Editing a minibinder against bovine seminal plasma protein PDC-109

The target is seminal plasma protein PDC-109 from Bos taurus.

Target sequence: DQDEGVSTEPTQDGPAELPEDEECVFPFVYRNRKHFDCTVHGSLFPWCSLDADYVGRWKYCAQRDYAKCVFPFIYGGKKYETCTKIGSMWMSWCSLSPNYDKDRAWKYC

Starting binder sequence: QRRRLSEEEFIAAFQRFYRELARDVESLSPLQVERRFRAFARAAGYTGEAAERLQYTFLEVFSEVRNGKLTSAEIAAFARLLLKEVQ

Structure prediction before any mutation:
């Protein structure tokens, strides 16, 4: 079934969700911003593009759709194979791209 | 050092803080997120051990919400959860 759940709450920029076996593509570009994770940009609820350049194919994010850590990643010119507290005081974090110095996309672990 | 805000004042201040944080979060490093919350806690009248408890609870919940965009009611509930840590 390629249409598991059609949302009745539209986004401002997209058609109704077409839930298929397709998965989020990260990063994706929407309205000239690059997104490395599900976003509420242009929407009331977190969503992701099904294409690297948004062309109207998207889905709302379930828990499994959120971006995961990318290992290894570059931070401060060094490679990290795991979450790190370097650059943080309280919680460890990881990059959502191979190069945090370039992309500045991250999440707490 | 500022006196502690009442519950009502804290919730309102946290709602403003959270909306500003969520607006900016994609351009902030982990340390910058942490510094913003610490500044909020200090302005709300919390220092020392109490501020540290707020900090840990804030970061734990914030890490779980992922996107940082919550409704006003959800932000208020988040504020109330934080206040339980220092009551």
């Amino acid at each position: 079934d390629q249409d598991e759940g059609v949302s009745t709450e539209p986004t401002q920029d997209g058609p109704a969700e077409l839930p298929e076996d397709e998965e989020c593509v990260f990063p994706f570009v929407y309205r000239n911003r690059k997104h490395f994770d599900c976003t509420v940009h242009g929407s009331l609820f977190p969503w992701c593009s099904l294409d690297a350049d948004y062309v109207g194919r998207w889905k709302y994010c379930a828990q499994r759709d959120y971006a995961k850590c990318v290992f290894p990643f570059i931070y401060g010119g060094k490679k990290y194979e795991t979450c790190t507290k370097i650059g943080s005081m309280w919680m460890s974090w990881c990059s959502l791209s191979p190069n945090y110095d370039k992309d500045r996309a991250w999440k707490y672990c | 050092q500022r006196r502690r805000l009442s519950e009502e004042e804290f919730i309102a201040a946290f709602q403003r803080f959270y909306r500003e944080l969520a607006r900016d979060v994609e351009s902030l490093s982990p340390l910058q997120v942490e510094r913003r919350f610490r500044a909020f806690a200090r302005a709300a009248g919390y220092t020392g051990e109490a501020a540290e408890r707020l900090q840990y609870t804030f970061l734990e919940v914030f890490s779980e919400v992922r996107n940082g965009k919550l409704t006003s009611a959800e932000i208020a509930a988040f504020a109330r959860l934080l206040l339980k840590e220092v009551q």

All structures and binding effects described here are computed predictions, and none has been measured in a laboratory.

Q: The starting binder is the first parent, meaning the best design so far. What happens with valine in place of its loop residue Gly68?

A: The candidate ranks about the same, so the parent stays. Neither design can be placed reliably on the target, leaving no contacts to interpret.

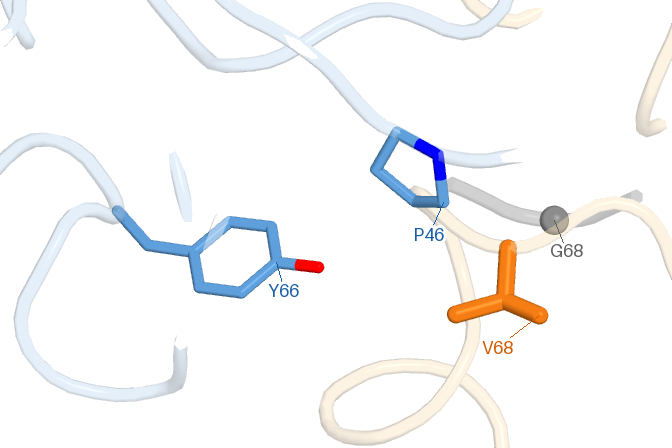
Valine in place of Gly68 near target Pro46 and Tyr66, with the old binder laid onto the new pose, the old residue gray, the new orange and the target's residues blue. In every panel, a dashed line is a polar contact in that particular model; a bond that most other predictions lack is treated as absent in the text.

Q: What about methionine in place of Glu34 in helix 2, valine in place of Gln55 in helix 3 and tryptophan in place of loop residue Asn67?

A: This candidate underperforms in silico and is dropped. Three polar side chains become hydrophobic at once, and with both poses uncertain, the loss cannot be traced to any one.

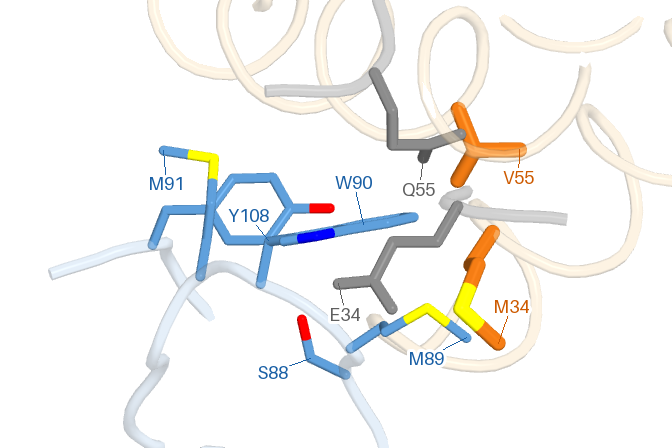
Methionine in place of Glu34 and valine in place of Gln55, near target Met89, Trp90 and Tyr108.

Q: Does glutamate in place of Tyr56, in helix 3, change the ranking?

A: The ranking holds roughly steady, and the parent is retained. Trading an aromatic ring for a negative charge leaves the binding mode unresolved.

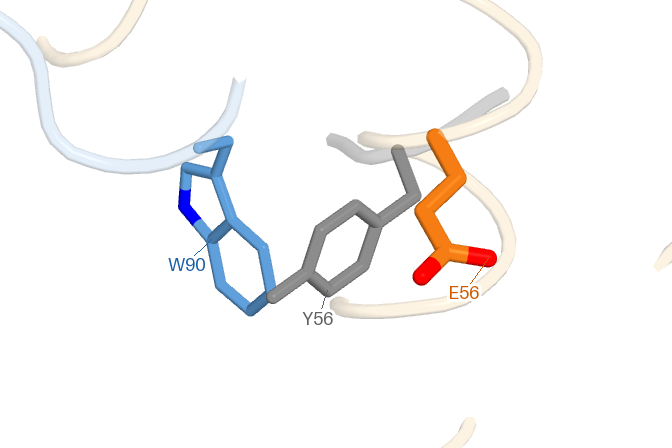
Glutamate in place of Tyr56, with target Trp90.

Q: How does tryptophan in place of Gln55 fare?

A: Predicted affinity falls, so glutamine stays. The models give no trustworthy position for the bulky ring against the target, and the cause remains open.

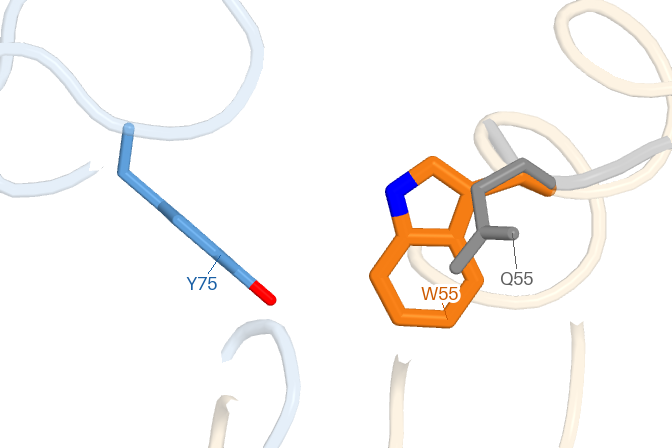
Tryptophan in place of Gln55 near target Tyr75, with the old binder laid onto the new pose.

Q: What follows from tyrosine in place of Val33, in helix 2?

A: The edit is disfavored by the calculation and discarded. Tyrosine is much larger than valine, but neither complex is certain enough to show whether size is the problem.

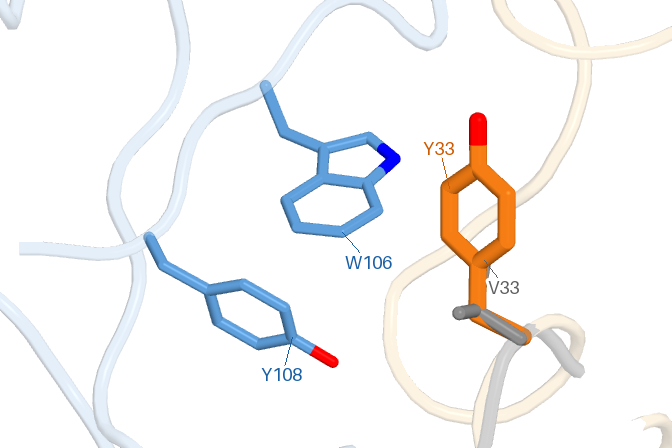
Tyrosine in place of Val33, with target Trp106 and Tyr108.

Q: Suppose helix 3 takes isoleucine in place of Gln55 and tyrosine in place of Phe62?

A: The candidate is about level with the parent and is not kept. Removing an amide at one site and adding a hydroxyl at the other still yields no dependable pose.

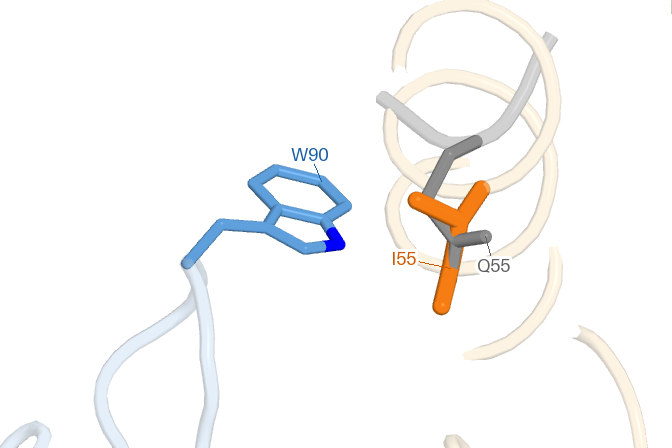
Isoleucine in place of Gln55, with target Trp90.

Q: What does tryptophan in place of Asn67 do alone?

A: It ranks lower, and asparagine remains. This edit may have contributed to the earlier triple's decline, though there are no reliable contacts to say how.

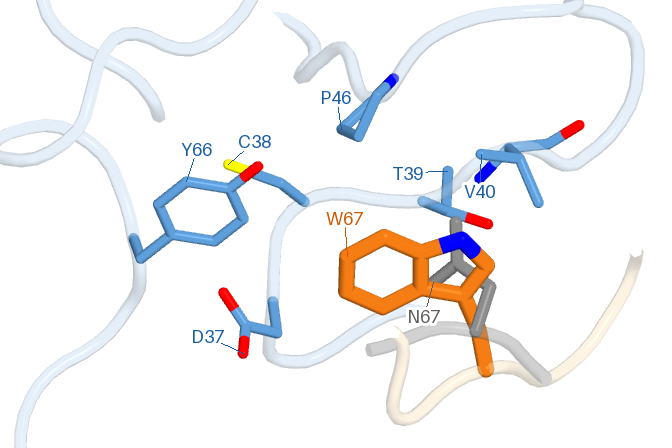
Tryptophan in place of Asn67 near target Asp37, Cys38 and Tyr66, with the old binder laid onto the new pose.

Q: How does leucine in place of Arg38, in helix 2, compare?

A: It slightly outperforms the parent in silico and replaces it. The binder now has a credible pose, yet Leu38 makes no consistent contact with the target. Any benefit may come from removing arginine's long, charged side chain.

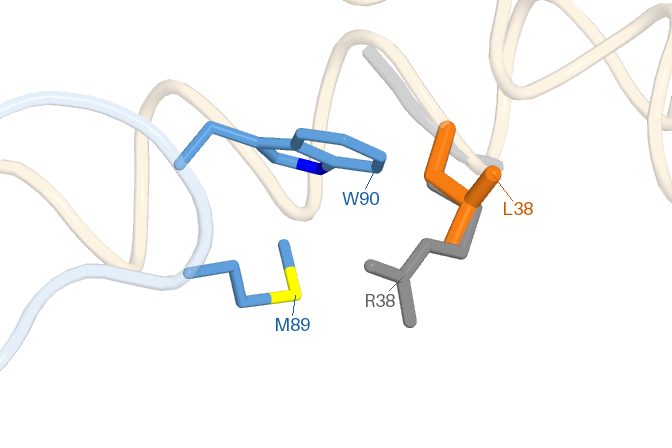
Leucine in place of Arg38, with target Met89 and Trp90.

Q: On this parent, what comes of valine in place of Gly68?

A: The candidate ranks slightly higher and becomes the parent. Glycine and valine both only graze target Pro46, so contacts do not explain this small gain from a previously neutral edit.

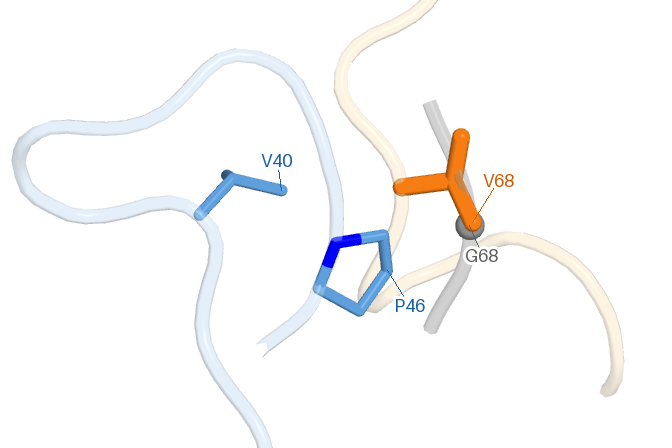
Valine in place of Gly68, with target Val40 and Pro46.

Q: What is the effect of glycine in place of Leu31, in helix 2?

A: Predicted affinity is essentially unchanged, and leucine stays. Its packing against target Met89 disappears, but the hydrogen bond to target Gly87 survives, since it joins two backbones and needs no side chain. Binder Glu34 meanwhile trades hydrogen bonds with target Ser88 and Tyr108 for bonds to the backbone of target Trp90 and Met91.

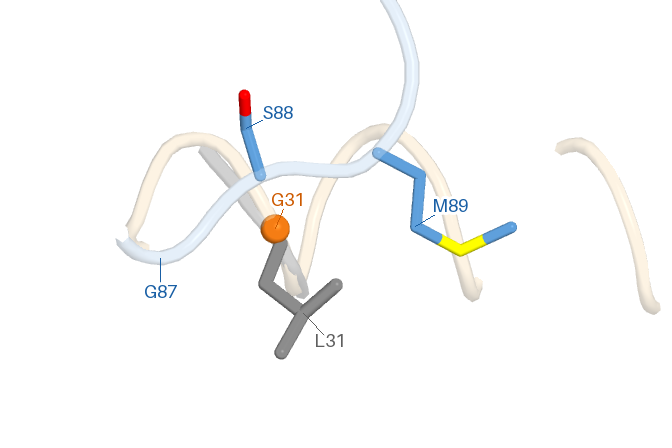
Glycine in place of Leu31, with target Gly87, Ser88 and Met89.

Q: What about aspartate in place of Glu52 and valine in place of Leu59, both in helix 3, plus arginine in place of loop residue Lys69?

A: Predicted affinity rises sharply, and all three edits carry forward. Arg69 keeps lysine's packing against target Val40 and its hydrogen bond to the backbone of target Ser43, and adds one to the Val40 backbone. Arginine's several donor groups suit such a stretch of backbone.

Asp52 still rests against target Trp90, while the shorter Val59 leaves that ring but retains target Met91 and Tyr108. Binder Glu34 loses its bond to target Ser88. Arginine is a plausible contributor to the gain, but no edit is isolated.

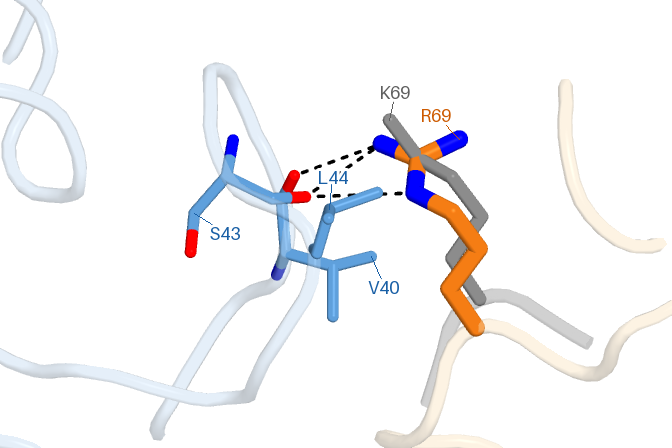
Arginine in place of Lys69, with target Val40, Ser43 and Leu44.

Q: How does the binder respond to tryptophan in place of Asp52 and valine in place of Glu60, both in helix 3?

A: It ranks far lower, and the parent stands. Asp52 lies against target Trp90 in the parent and Glu60 brushes target Met91, whereas the candidate has no convincing pose. Crowding near Trp90 or the loss of negative charge could be responsible.

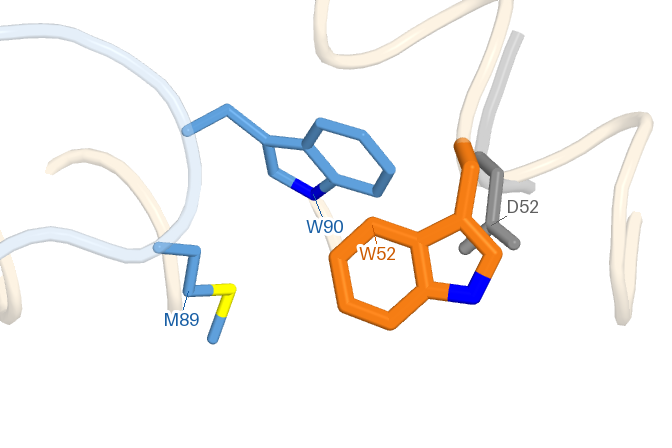
Tryptophan in place of Asp52, with target Met89 and Trp90.

Q: What results from isoleucine in place of Pro30 in helix 2, aspartate in place of Val59 and leucine in place of Asn67?

A: The calculation strongly disfavors this candidate, which is set aside. In the parent, Pro30 sits against target Trp93 and Trp106, and Val59 against target Met91 and Tyr108. Binder Asn67 hydrogen-bonds to target Asp37 and the Cys38 backbone and touches target Tyr66.

With the edits, the pose becomes uncertain. Aspartate brings charge to a hydrophobic patch, leucine's side chain cannot hydrogen-bond, and isoleucine lacks proline's compact ring, so any of them might be at fault.

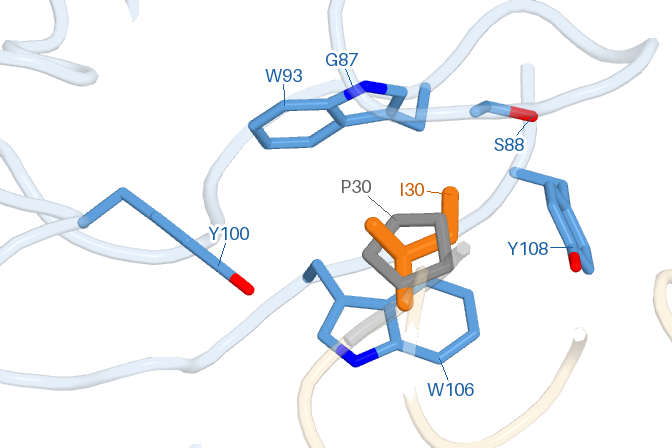
Isoleucine in place of Pro30, with target Ser88, Trp93 and Trp106.

Q: With the present parent, what does glutamate in place of Tyr56 do?

A: It outperforms the parent in silico and is adopted. Tyrosine only skims target Trp90 and glutamate has no persistent contact, but binder Val59 now reaches that ring. Removing the tyrosine may let the helix settle closer. The same edit is neutral in the starting binder, so its value depends on context.

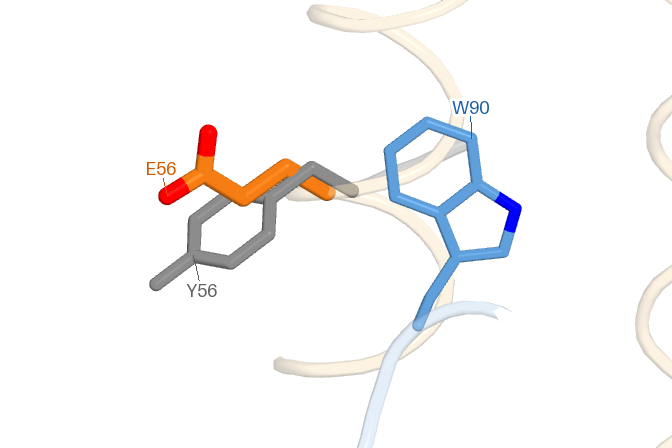
Glutamate in place of Tyr56, beside target Trp90.

Q: What happens with proline in place of Ser29, in the loop before helix 2?

A: Predicted affinity falls steeply, so serine is kept. It makes only glancing contact with target Tyr100, Arg104 and Trp106, yet with proline the binder no longer docks reliably. A rigid residue directly before binder Pro30 may distort the entry to the helix.

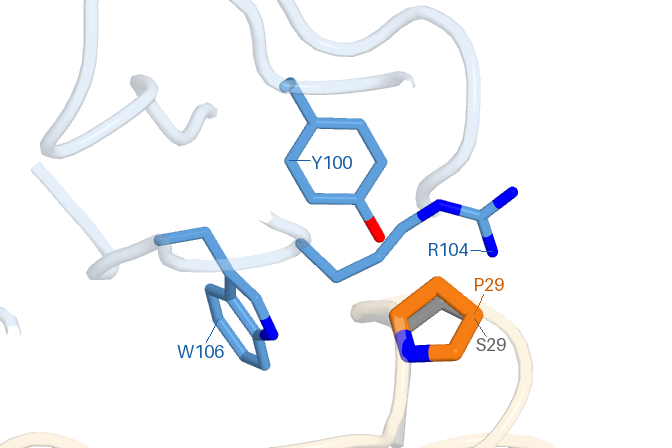
Proline in place of Ser29, with target Tyr100, Arg104 and Trp106.

Q: How do alanine in place of Glu34 and glycine in place of Gln55 fare together?

A: The pair is favored by the calculation and carried forward. Ala34 still meets target Met89 and Trp90, but gives up glutamate's hydrogen bonds to their backbone and to target Tyr108, along with its contact with target Ser88. Gly55 scarcely reaches Trp90, which glutamine leans against.

Elsewhere, binder Pro30 gains contact with target Ser88, Leu38 with target Met89, and Asp52 a hydrogen bond to target Trp90. Binder Leu31 loses its Met89 contact, and Asn67 its bond to target Asp37. Smaller side chains may let this target loop sit more snugly, although the two edits cannot be separated.

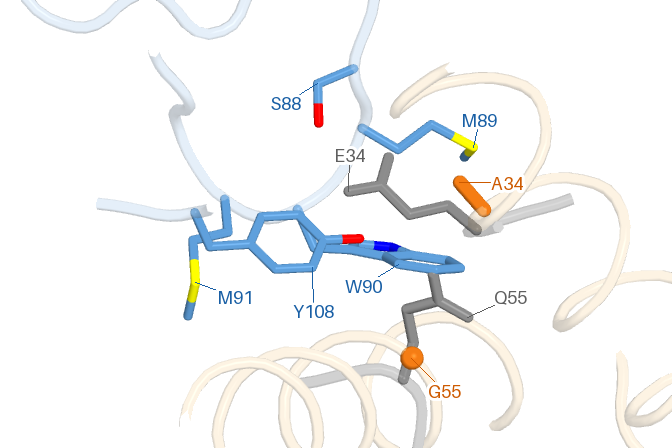
Alanine in place of Glu34 and glycine in place of Gln55, with target Ser88, Met89, Trp90 and Tyr108.

Q: What about methionine in place of both Ala34 and Glu56?

A: The candidate underperforms by a wide margin in silico and is rejected. Position 34 still touches target Met89 and Trp90, and position 56 touches Trp90 in both designs. However, binder Pro30 loses target Ser88 and Leu38 loses target Met89, suggesting that added bulk displaces the target loop. Either edit could contribute.

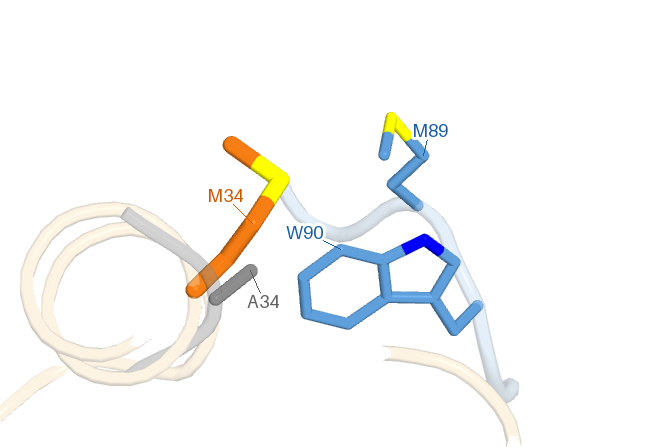
Methionine in place of Ala34, with target Met89 and Trp90.

The best design overall carries Ala34, Leu38, Asp52, Gly55, Glu56, Val59, Val68 and Arg69. It ranks far higher than the start, and its interface is predicted with confidence.

Final binder sequence: QRRRLSEEEFIAAFQRFYRELARDVESLSPLQVARRFLAFARAAGYTGEAADRLGETFVEVFSEVRNVRLTSAEIAAFARLLLKEVQ

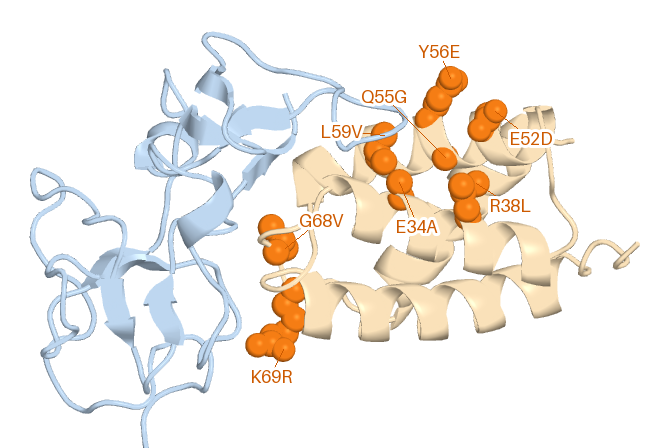
The final complex, with the target pale blue, the binder pale orange and side chains that differ from the start as orange spheres.

The predictions favor a binder that fits compact, mostly nonpolar side chains around the target's Met89, Trp90 and Met91 loop. Binder Ala34, Phe37, Leu38 and Val59 supply that surface, while the acidic Asp52 and Glu56 also meet Trp90 and Gly55 appears to leave it room. Nearby target aromatics are covered too: Trp93 by binder Pro30, Trp106 by Pro30, Val33 and Arg66, and Tyr108 by Val59 and Ser63.

Polar groups complete the modelled interface. Binder Asn67 and Arg69 offer side chains that hydrogen-bond to the target backbone at Cys38, Val40 and Ser43. The backbones of binder Leu28 and Leu31 bond to target Trp106 and Gly87, and binder Glu26, never edited, forms a salt bridge with target Arg33.

The calculations disfavor proline at binder position 29 and, in the starting design, tyrosine at 33 or tryptophan at 55 or 67. On the weaker evidence of combined edits, they also argue against methionine at 34 and 56, hydrophobic replacements at 52, 60 and 67, a negative charge at 59 and the loss of Pro30.